The binder covered a patch on a family 2 glycosyl transferase from Chloroflexota, made up of short helices, strand segments and the loops beside them. The surface mixed nonpolar and aromatic side chains with several positive charges. Every structure and binding effect described here is a prediction from modelled interfaces, and none was measured.

Target sequence: MTRIVRNDNPRVSIGLPVYNGQHYLRQALDSLLSQTFHDFEVIISDNASDDATPEICRKYAAHDARIRYVRHDVNRGASWNFNYVFGLARGVYFKWHAHDDMLEPTFLERCVAALDHSPRVVLAFSRTRVVDPDGNTLYTYDERLRTDSPRASIRFHDLICVGHPCFQVFGVIRADVLRRTPLIGAYVPSDRILLARLGLLGAFYEAPEHLFISRRHPTQSVRAAKLRARAAWFDPANEGKIVMPHFRTLYEYIKAIRETPLPPDEARRCYGALLHWIAADLNWARLGNDVVHAARQLSRRALRRIRALNSTTIARRNSL

Starting design, a 63-residue minibinder: GIYLFRLGRGRYLMYSSKYDVFFVIYYDDFSDKYWLVSVDDPSYMYIFRTFDDLMDFAERHFG

Structure prediction before any mutation:
Amino acid sequence: MTRIVRNDNPRVSIGLPVYNGQHYLRQALDSLLSQTFHDFEVIISDNASDDATPEICRKYAAHDARIRYVRHDVNRGASWNFNYVFGLARGVYFKWHAHDDMLEPTFLERCVAALDHSPRVVLAFSRTRVVDPDGNTLYTYDERLRTDSPRASIRFHDLICVGHPCFQVFGVIRADVLRRTPLIGAYVPSDRILLARLGLLGAFYEAPEHLFISRRHPTQSVRAAKLRARAAWFDPANEGKIVMPHFRTLYEYIKAIRETPLPPDEARRCYGALLHWIAADLNWARLGNDVVHAARQLSRRALRRIRALNSTTIARRNSL
Amino acid sequence: GIYLFRLGRGRYLMYSSKYDVFFVIYYDDFSDKYWLVSVDDPSYMYIFRTFDDLMDFAERHFG
């Protein structure tokens, strides 16, 4: 009995989370609309921009039926917006796209072809050209990770232990595989943890051309990284809690291994990679710093309780 | 100001007092280049052909 499948869905859904993107959003959208692969939708999720972003988005949506624009009443943070836009996706493949990144014309064609050819590939991307705010090349980045390995433990090892800028999170991903992950958490580095999970679930494909254009703002990026690191410690949702962000990363890696059906020898190799991770790139020092910060938070709580008790005692005495 | 602390074997910890942030600097044999990597978020990295180019960039943007 032949099953009738109605497929009005595009092959690729491109999710574009944005907040105050007026300076680069047109260039980003133009690069998507210039792709040689045409069977896609673009979902723009506007996190309550207060610049020209809504006007830009409305103009593009009016001139191309593949573009859907959604504007929220309040900014709910970047991780929420990334996950929200994926929730709207209808494609069998999904790509996050930053409002200040660009694609060379064949990016989608190359990535879709790789995913269509090989069911073991869960994520397809290309080499990256990194540019300054004016579009001048700063450097090119060639991925050096063994994420094409047939062994999950090798992919996982390199994704957690080898330094990389996580450009792959902006790759083209099987939507059904991405749905099996917790997506982007409200913690740093949730994108790196997501890539490690995807590496357990399948291989990555890297096109050898520099088809992804990543824009960098050196001082702005440093300020953004510091604000995210501060939010990991001082998020109002964590008020009254002792936070240990690097132990959270360790926990999330353990959880990734436990939740992925792996042969026992592969699972053991993944735990071996995690031990290597603790030793690598000062991660042992980051774990130690979590302990120091926790001790400081406990001391601050104790001092606040003492001051509150002393203030209450002083007020009672004075009123008597 | 930029402050360097040797970690050994051609690796450095760099501190920017202007932004109160740390970077790791190392030579990557695979790429034959010098890497400047944010400690807070390793996704923020910069790659240079020479150590002098790396230090000029760091002074310009983080010094």

At the start, the binder's fifth strand lay across the target's Y139, Y141, P165 and R216, while its helix rested against the target's P218 and V222.

Per the model, L13Y probably left recognition of the target intact. Neither leucine nor tyrosine at this site in the binder's second strand made a steady contact, so the ring apparently had little to offer. The starting design remained the running best.

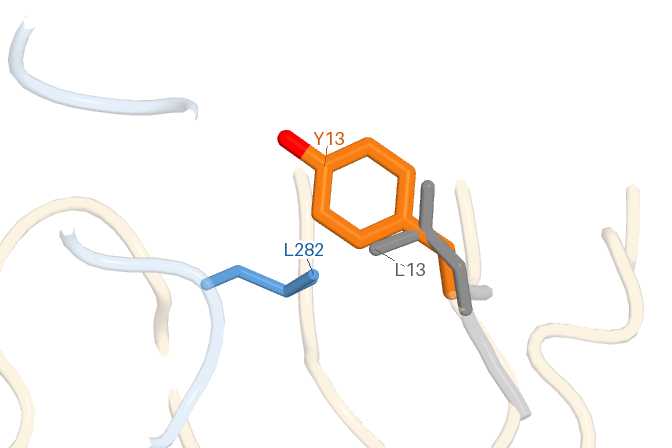
L13Y near target L282, with the old side chain gray, the new one orange and target residues blue. The close-ups each come from a single predicted structure, whose polar contacts are dashed; the text goes by what most predictions agree on, which may be fewer bonds.

It would seem that Y44P with Y46T left predicted affinity lower, and both were dropped. The variant could not be placed reliably. These fifth-strand tyrosines had covered the target's R216, P218, S221, A225 and R228. Losing both rings removed much surface, and proline, lacking a backbone NH, may also have disturbed the strand.

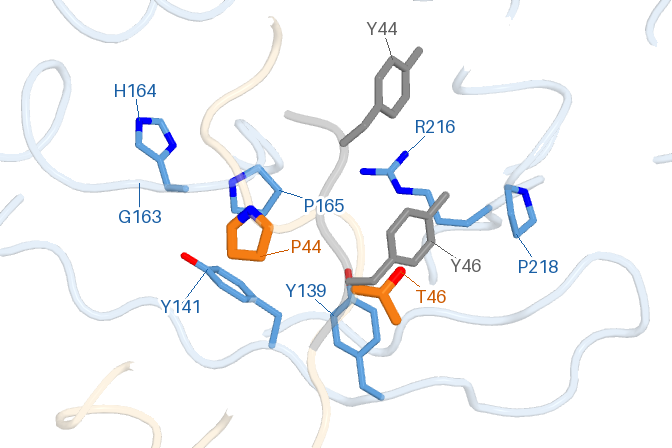
Y44P and Y46T overlaid on the earlier pose, near target Y139, P165, R216 and P218.

The variant combining V21I, P42V and M45Y was set against the running best, and its predicted binding was inferior. Its position on the target was uncertain, and it was discarded. Binder V21 had touched the target's V222 and K226, P42 had made little contact, and M45 had rested on the target's H164 and P165. A rigid tyrosine may have fitted less well than flexible methionine.

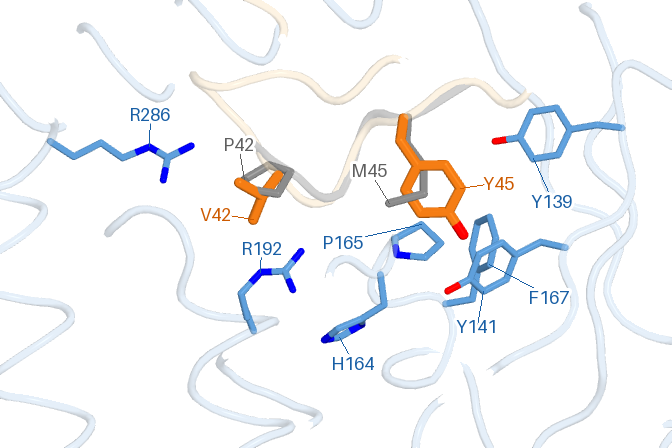
M45Y and P42V overlaid on the earlier pose, near target Y139, H164, P165 and R192.

With Y19L and Y46W, the modelled binder appeared to bind more tightly, and it became the running best. In its loop, L19 kept the tyrosine's contacts with target T219, R223 and K226 and added V222. W46 traded target R216 for Y139 and V222 while staying on P218. Either replacement could have helped by covering more nonpolar surface.

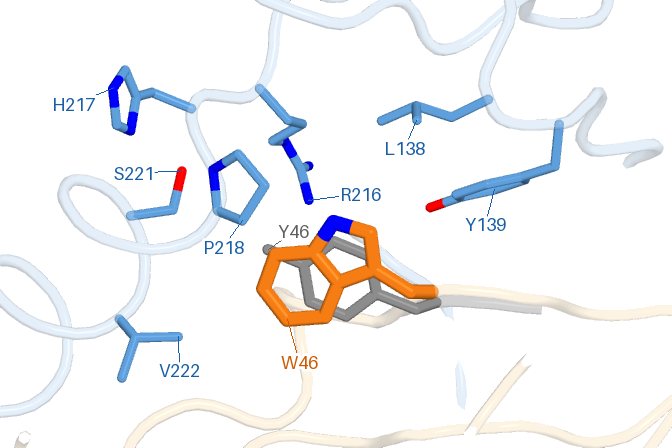
Y46W among target Y139, R216, P218 and V222.

Per the model, V39N with F62D probably impaired recognition severely, and neither was kept. No dependable binding position emerged. The binder's loop residue V39 had only grazed target R286, whereas F62, in the helix, had lain against target P218 and V222. Putting a charge on that nonpolar patch was the likelier cause.

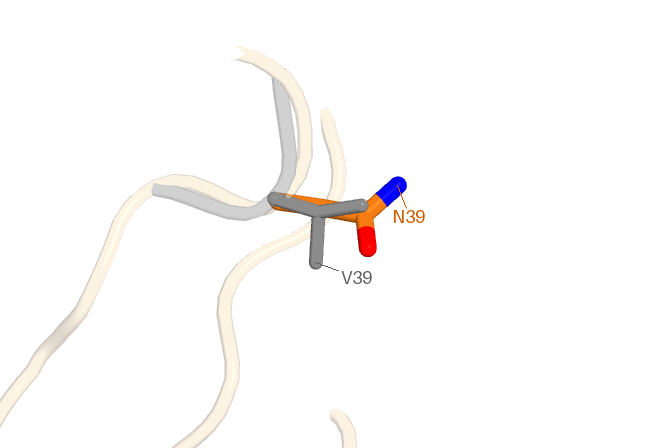
V39N overlaid on the earlier pose, with no target residue close enough to draw.

It would seem that F30R, Y44N and H61Y together left predicted affinity higher, and all were carried forward. N44 gave up the tyrosine's broad packing and its hydrogen bond to target R228 for a hydrogen bond to the backbone of target S221. R30 only brushed the target loop where phenylalanine had leaned on R144, and Y61 kept the histidine's contacts with target P218 and T219. These contacts did not clearly explain the gain.

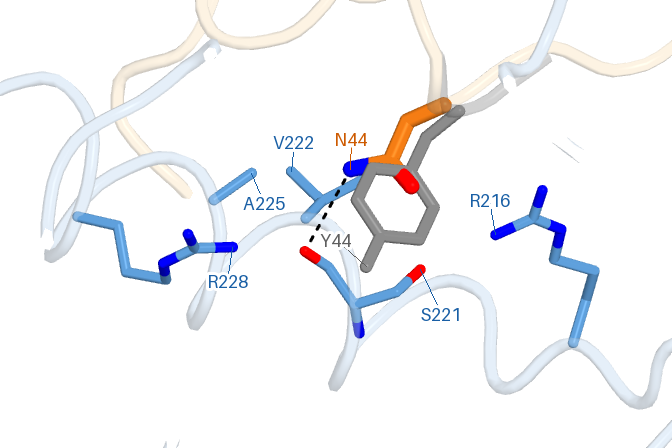
Y44N beside target R216, S221, A225 and R228.

The variant carrying R30K, D40G and F62L was predicted to bind far less well than the running best and was set aside. It had no trustworthy placement. Glycine removed the acid that had paired with target R230, and leucine replaced the ring covering target P218 and V222. Either loss could have mattered, while binder R30 had made only faint contacts.

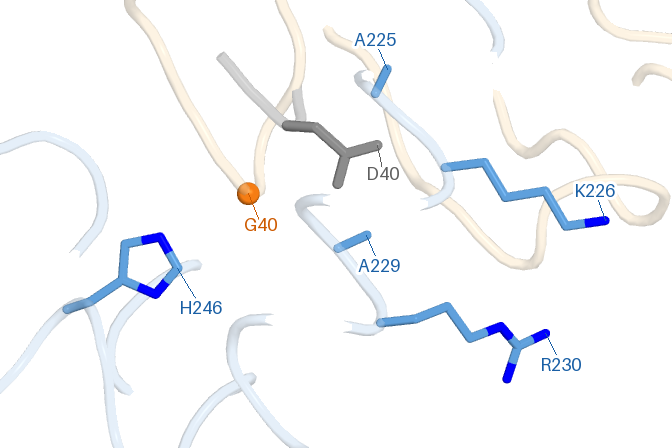
D40G near target K226, A229 and R230.

With F48Q, the binder appeared in the model to bind more tightly, giving a new running best. Phenylalanine at this fifth-strand position had found no steady partner, but glutamine hydrogen-bonded to the backbone of target L138. Its amide presumably suited the exposed backbone in a way that a nonpolar ring could not.

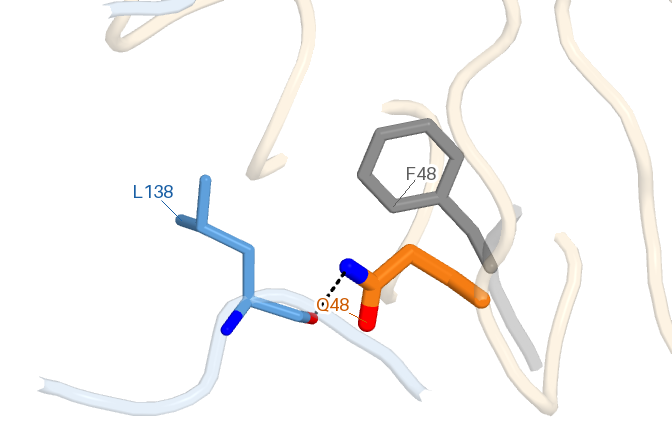
F48Q next to target L138.

Per the model, S43W with N44R probably weakened recognition greatly, and the pair was rejected. Binder S43 had hydrogen-bonded to target R192 and the H164 backbone, and tryptophan merely lay against target G163 and R192. R44 lost the asparagine's bonds to target S221 and brought its charge close to target R216 and R228, probably causing repulsion.

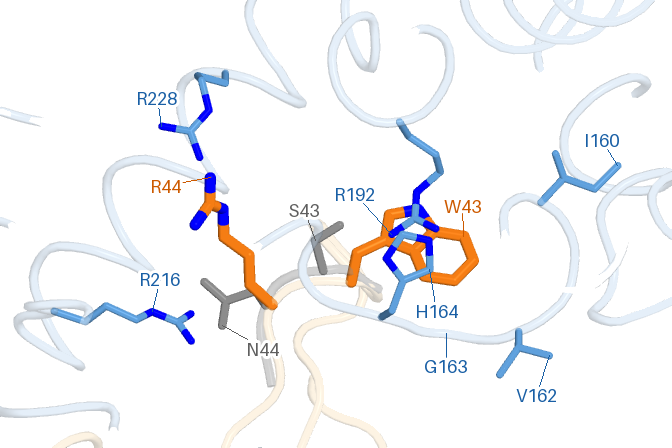
S43W and N44R near target H164, R192, R216 and R228.

It would seem that K33E, I47Q and Y61H left predicted affinity much lower, so the running best stood. The pose was unresolved. Binder K33, in the fourth strand, had hydrogen-bonded to target T140, and I47 had nestled against target Y139 and Y141, which polar glutamine might suit poorly. Histidine at 61 had served in earlier designs, making it a weaker suspect.

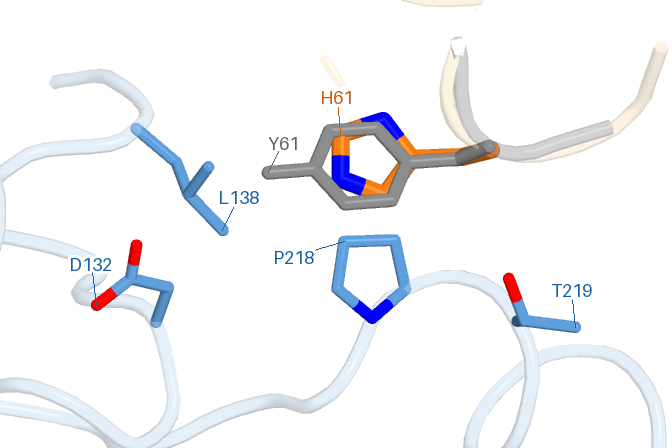
Y61H overlaid on the earlier pose, near target L138, P218 and T219.

Set against the running best, the variant with R30M and W46F showed far inferior predicted binding and went no further. Methionine touched target R144 but lost the salt bridge that binder R30 had by then formed with target E143. F46 held target Y139, P218 and V222 but missed R216 and S221, suggesting that the larger tryptophan filled the site better.

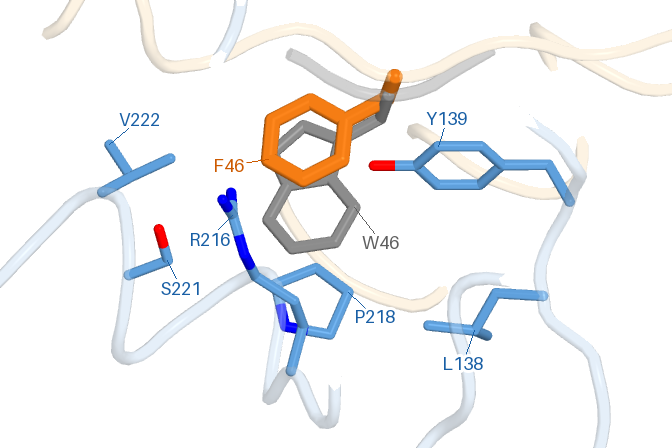
W46F among target Y139, R216, P218, S221 and V222.

With K33I and I47V, the modelled binder appeared to bind much less tightly, and neither was retained. Its placement was unreliable. Isoleucine could not supply the lysine's hydrogen bond to target T140, and valine offered less surface to target Y139 and Y141. Positions 33 and 47 had again changed together, so their effects could not be separated.

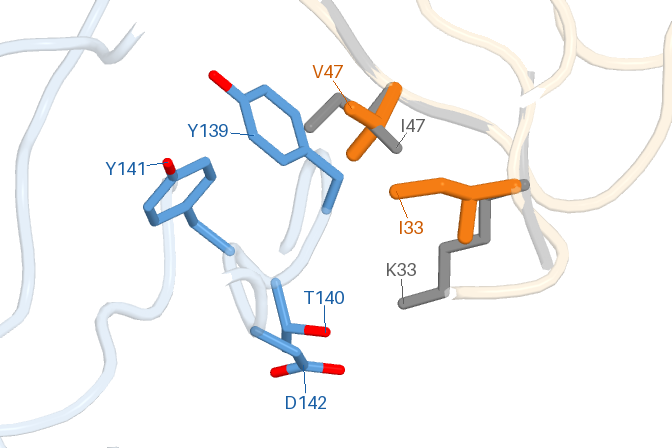
I47V and K33I overlaid on the earlier pose, near target Y139, T140 and Y141.

Per the model, W35R probably left recognition intact, and it was not adopted. The fourth-strand tryptophan had rested on target Y141 and E143. Arginine lost Y141 but made a salt bridge with E143 and a hydrogen bond to the target's G163 backbone, apparently an even exchange.

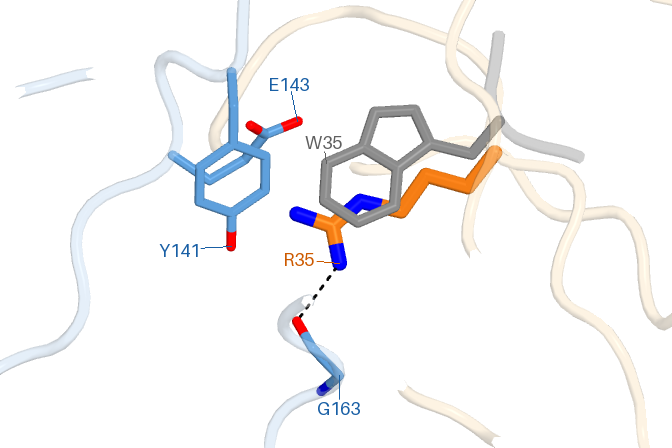
W35R near target Y141, E143 and G163.

It would seem that F23L, D28E and S43T left predicted affinity lower, and they were dropped. In the binder's third strand, L23 scarcely reached target V222, which phenylalanine had covered, and E28 approached the like charge of target E143. T43 touched target P165 and C166 but lacked the serine's hydrogen bonds. Each was a plausible cost.

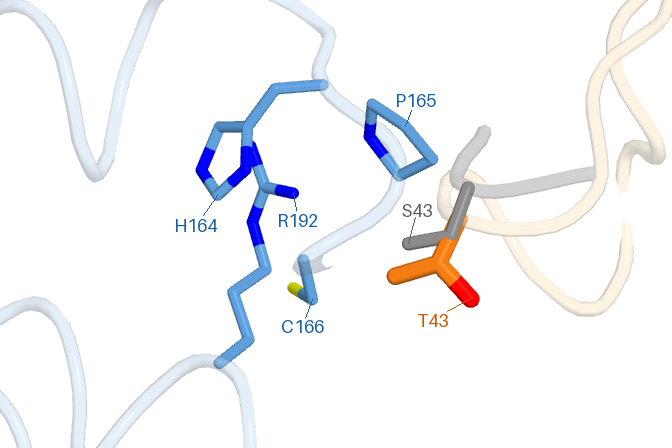
S43T beside target H164, P165, C166 and R192.

The variant with L19K and S43D was predicted to be far inferior to the running best in binding, and it was not kept. Of the leucine's target partners, K19 retained only V222, and binder V21 and F23 lost contact with that residue. D43 formed a salt bridge with target R192 but sat near target D191, which may have offset the attraction.

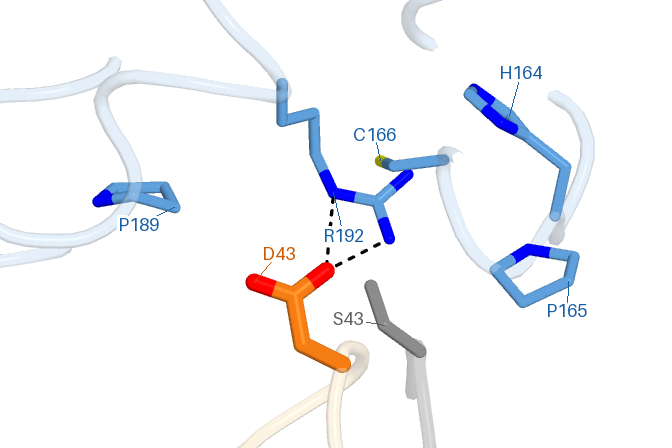
S43D near target H164, P165 and R192.

With V39L, N44Q and F62W, the binder appeared in the model to bind less tightly, leaving the running best unchanged. L39, like valine, hardly met target R286. W62 gained a hydrogen bond to the target's P218 backbone but lost T219. Q44 touched target S221 without the asparagine's hydrogen bonds, perhaps because it was one carbon too long.

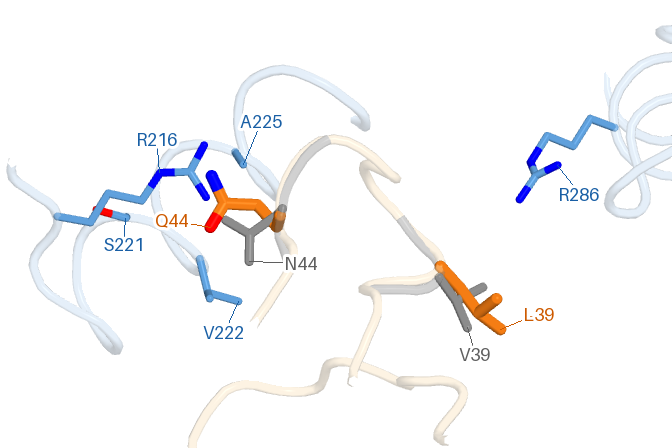
N44Q and V39L near target S221, V222, A225 and R286.

Per the model, S38L with D40E probably enhanced recognition, and both were kept. Serine in the binder's fourth strand had made no steady contact, whereas leucine reached target V222. Loop residue D40 had by then only skimmed target K226 and A229, but the longer glutamate formed a salt bridge with target R230. Extra reach may have helped at either site.

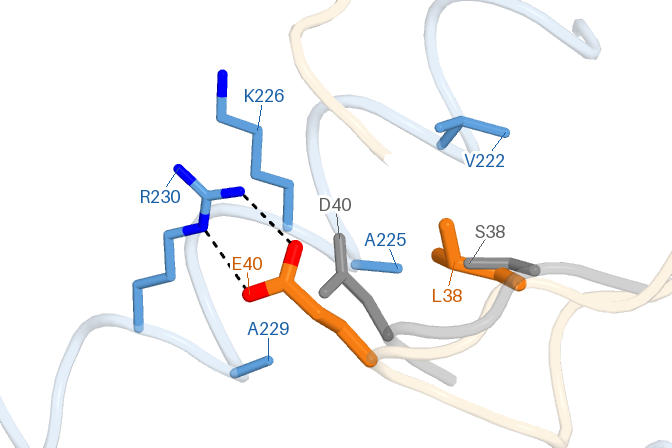
D40E and S38L near target V222, K226, A229 and R230.

This variant was the overall best, with a confidently modelled interface and far better predicted binding than the start. It carried Y19L, F30R, S38L, D40E, Y44N, Y46W, F48Q and H61Y.

Final design: GIYLFRLGRGRYLMYSSKLDVFFVIYYDDRSDKYWLVLVEDPSNMWIQRTFDDLMDFAERYFG

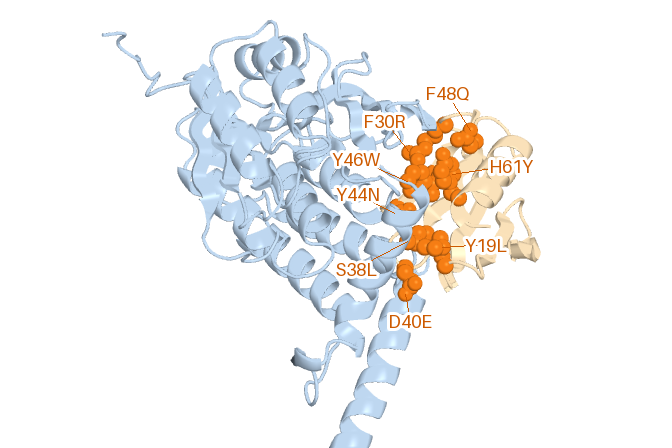
The final complex, with the target pale blue, the binder pale orange and side chains that differ from the start as orange spheres.

The predictions favored broad nonpolar cover of the target's P218 and V222, supplied between them by binder L19, F23, L38, W46, F57, Y61 and F62. Binder M45 covered target H164 and P165, and I47 covered target Y139 and Y141. Polar side chains were favored where they reached a partner: binder S43 to target R192, N44 to target S221, and Q48 to the target's L138 backbone. Acids at binder positions 20, 40 and 41 met target R228 and R230.

The predictions argued against charge at binder positions 19 and 62, arginine at 44, smaller side chains at 23, 46 and 47, and larger ones at 43. Those cautions came from combined replacements, and only F48Q showed a predicted gain on its own.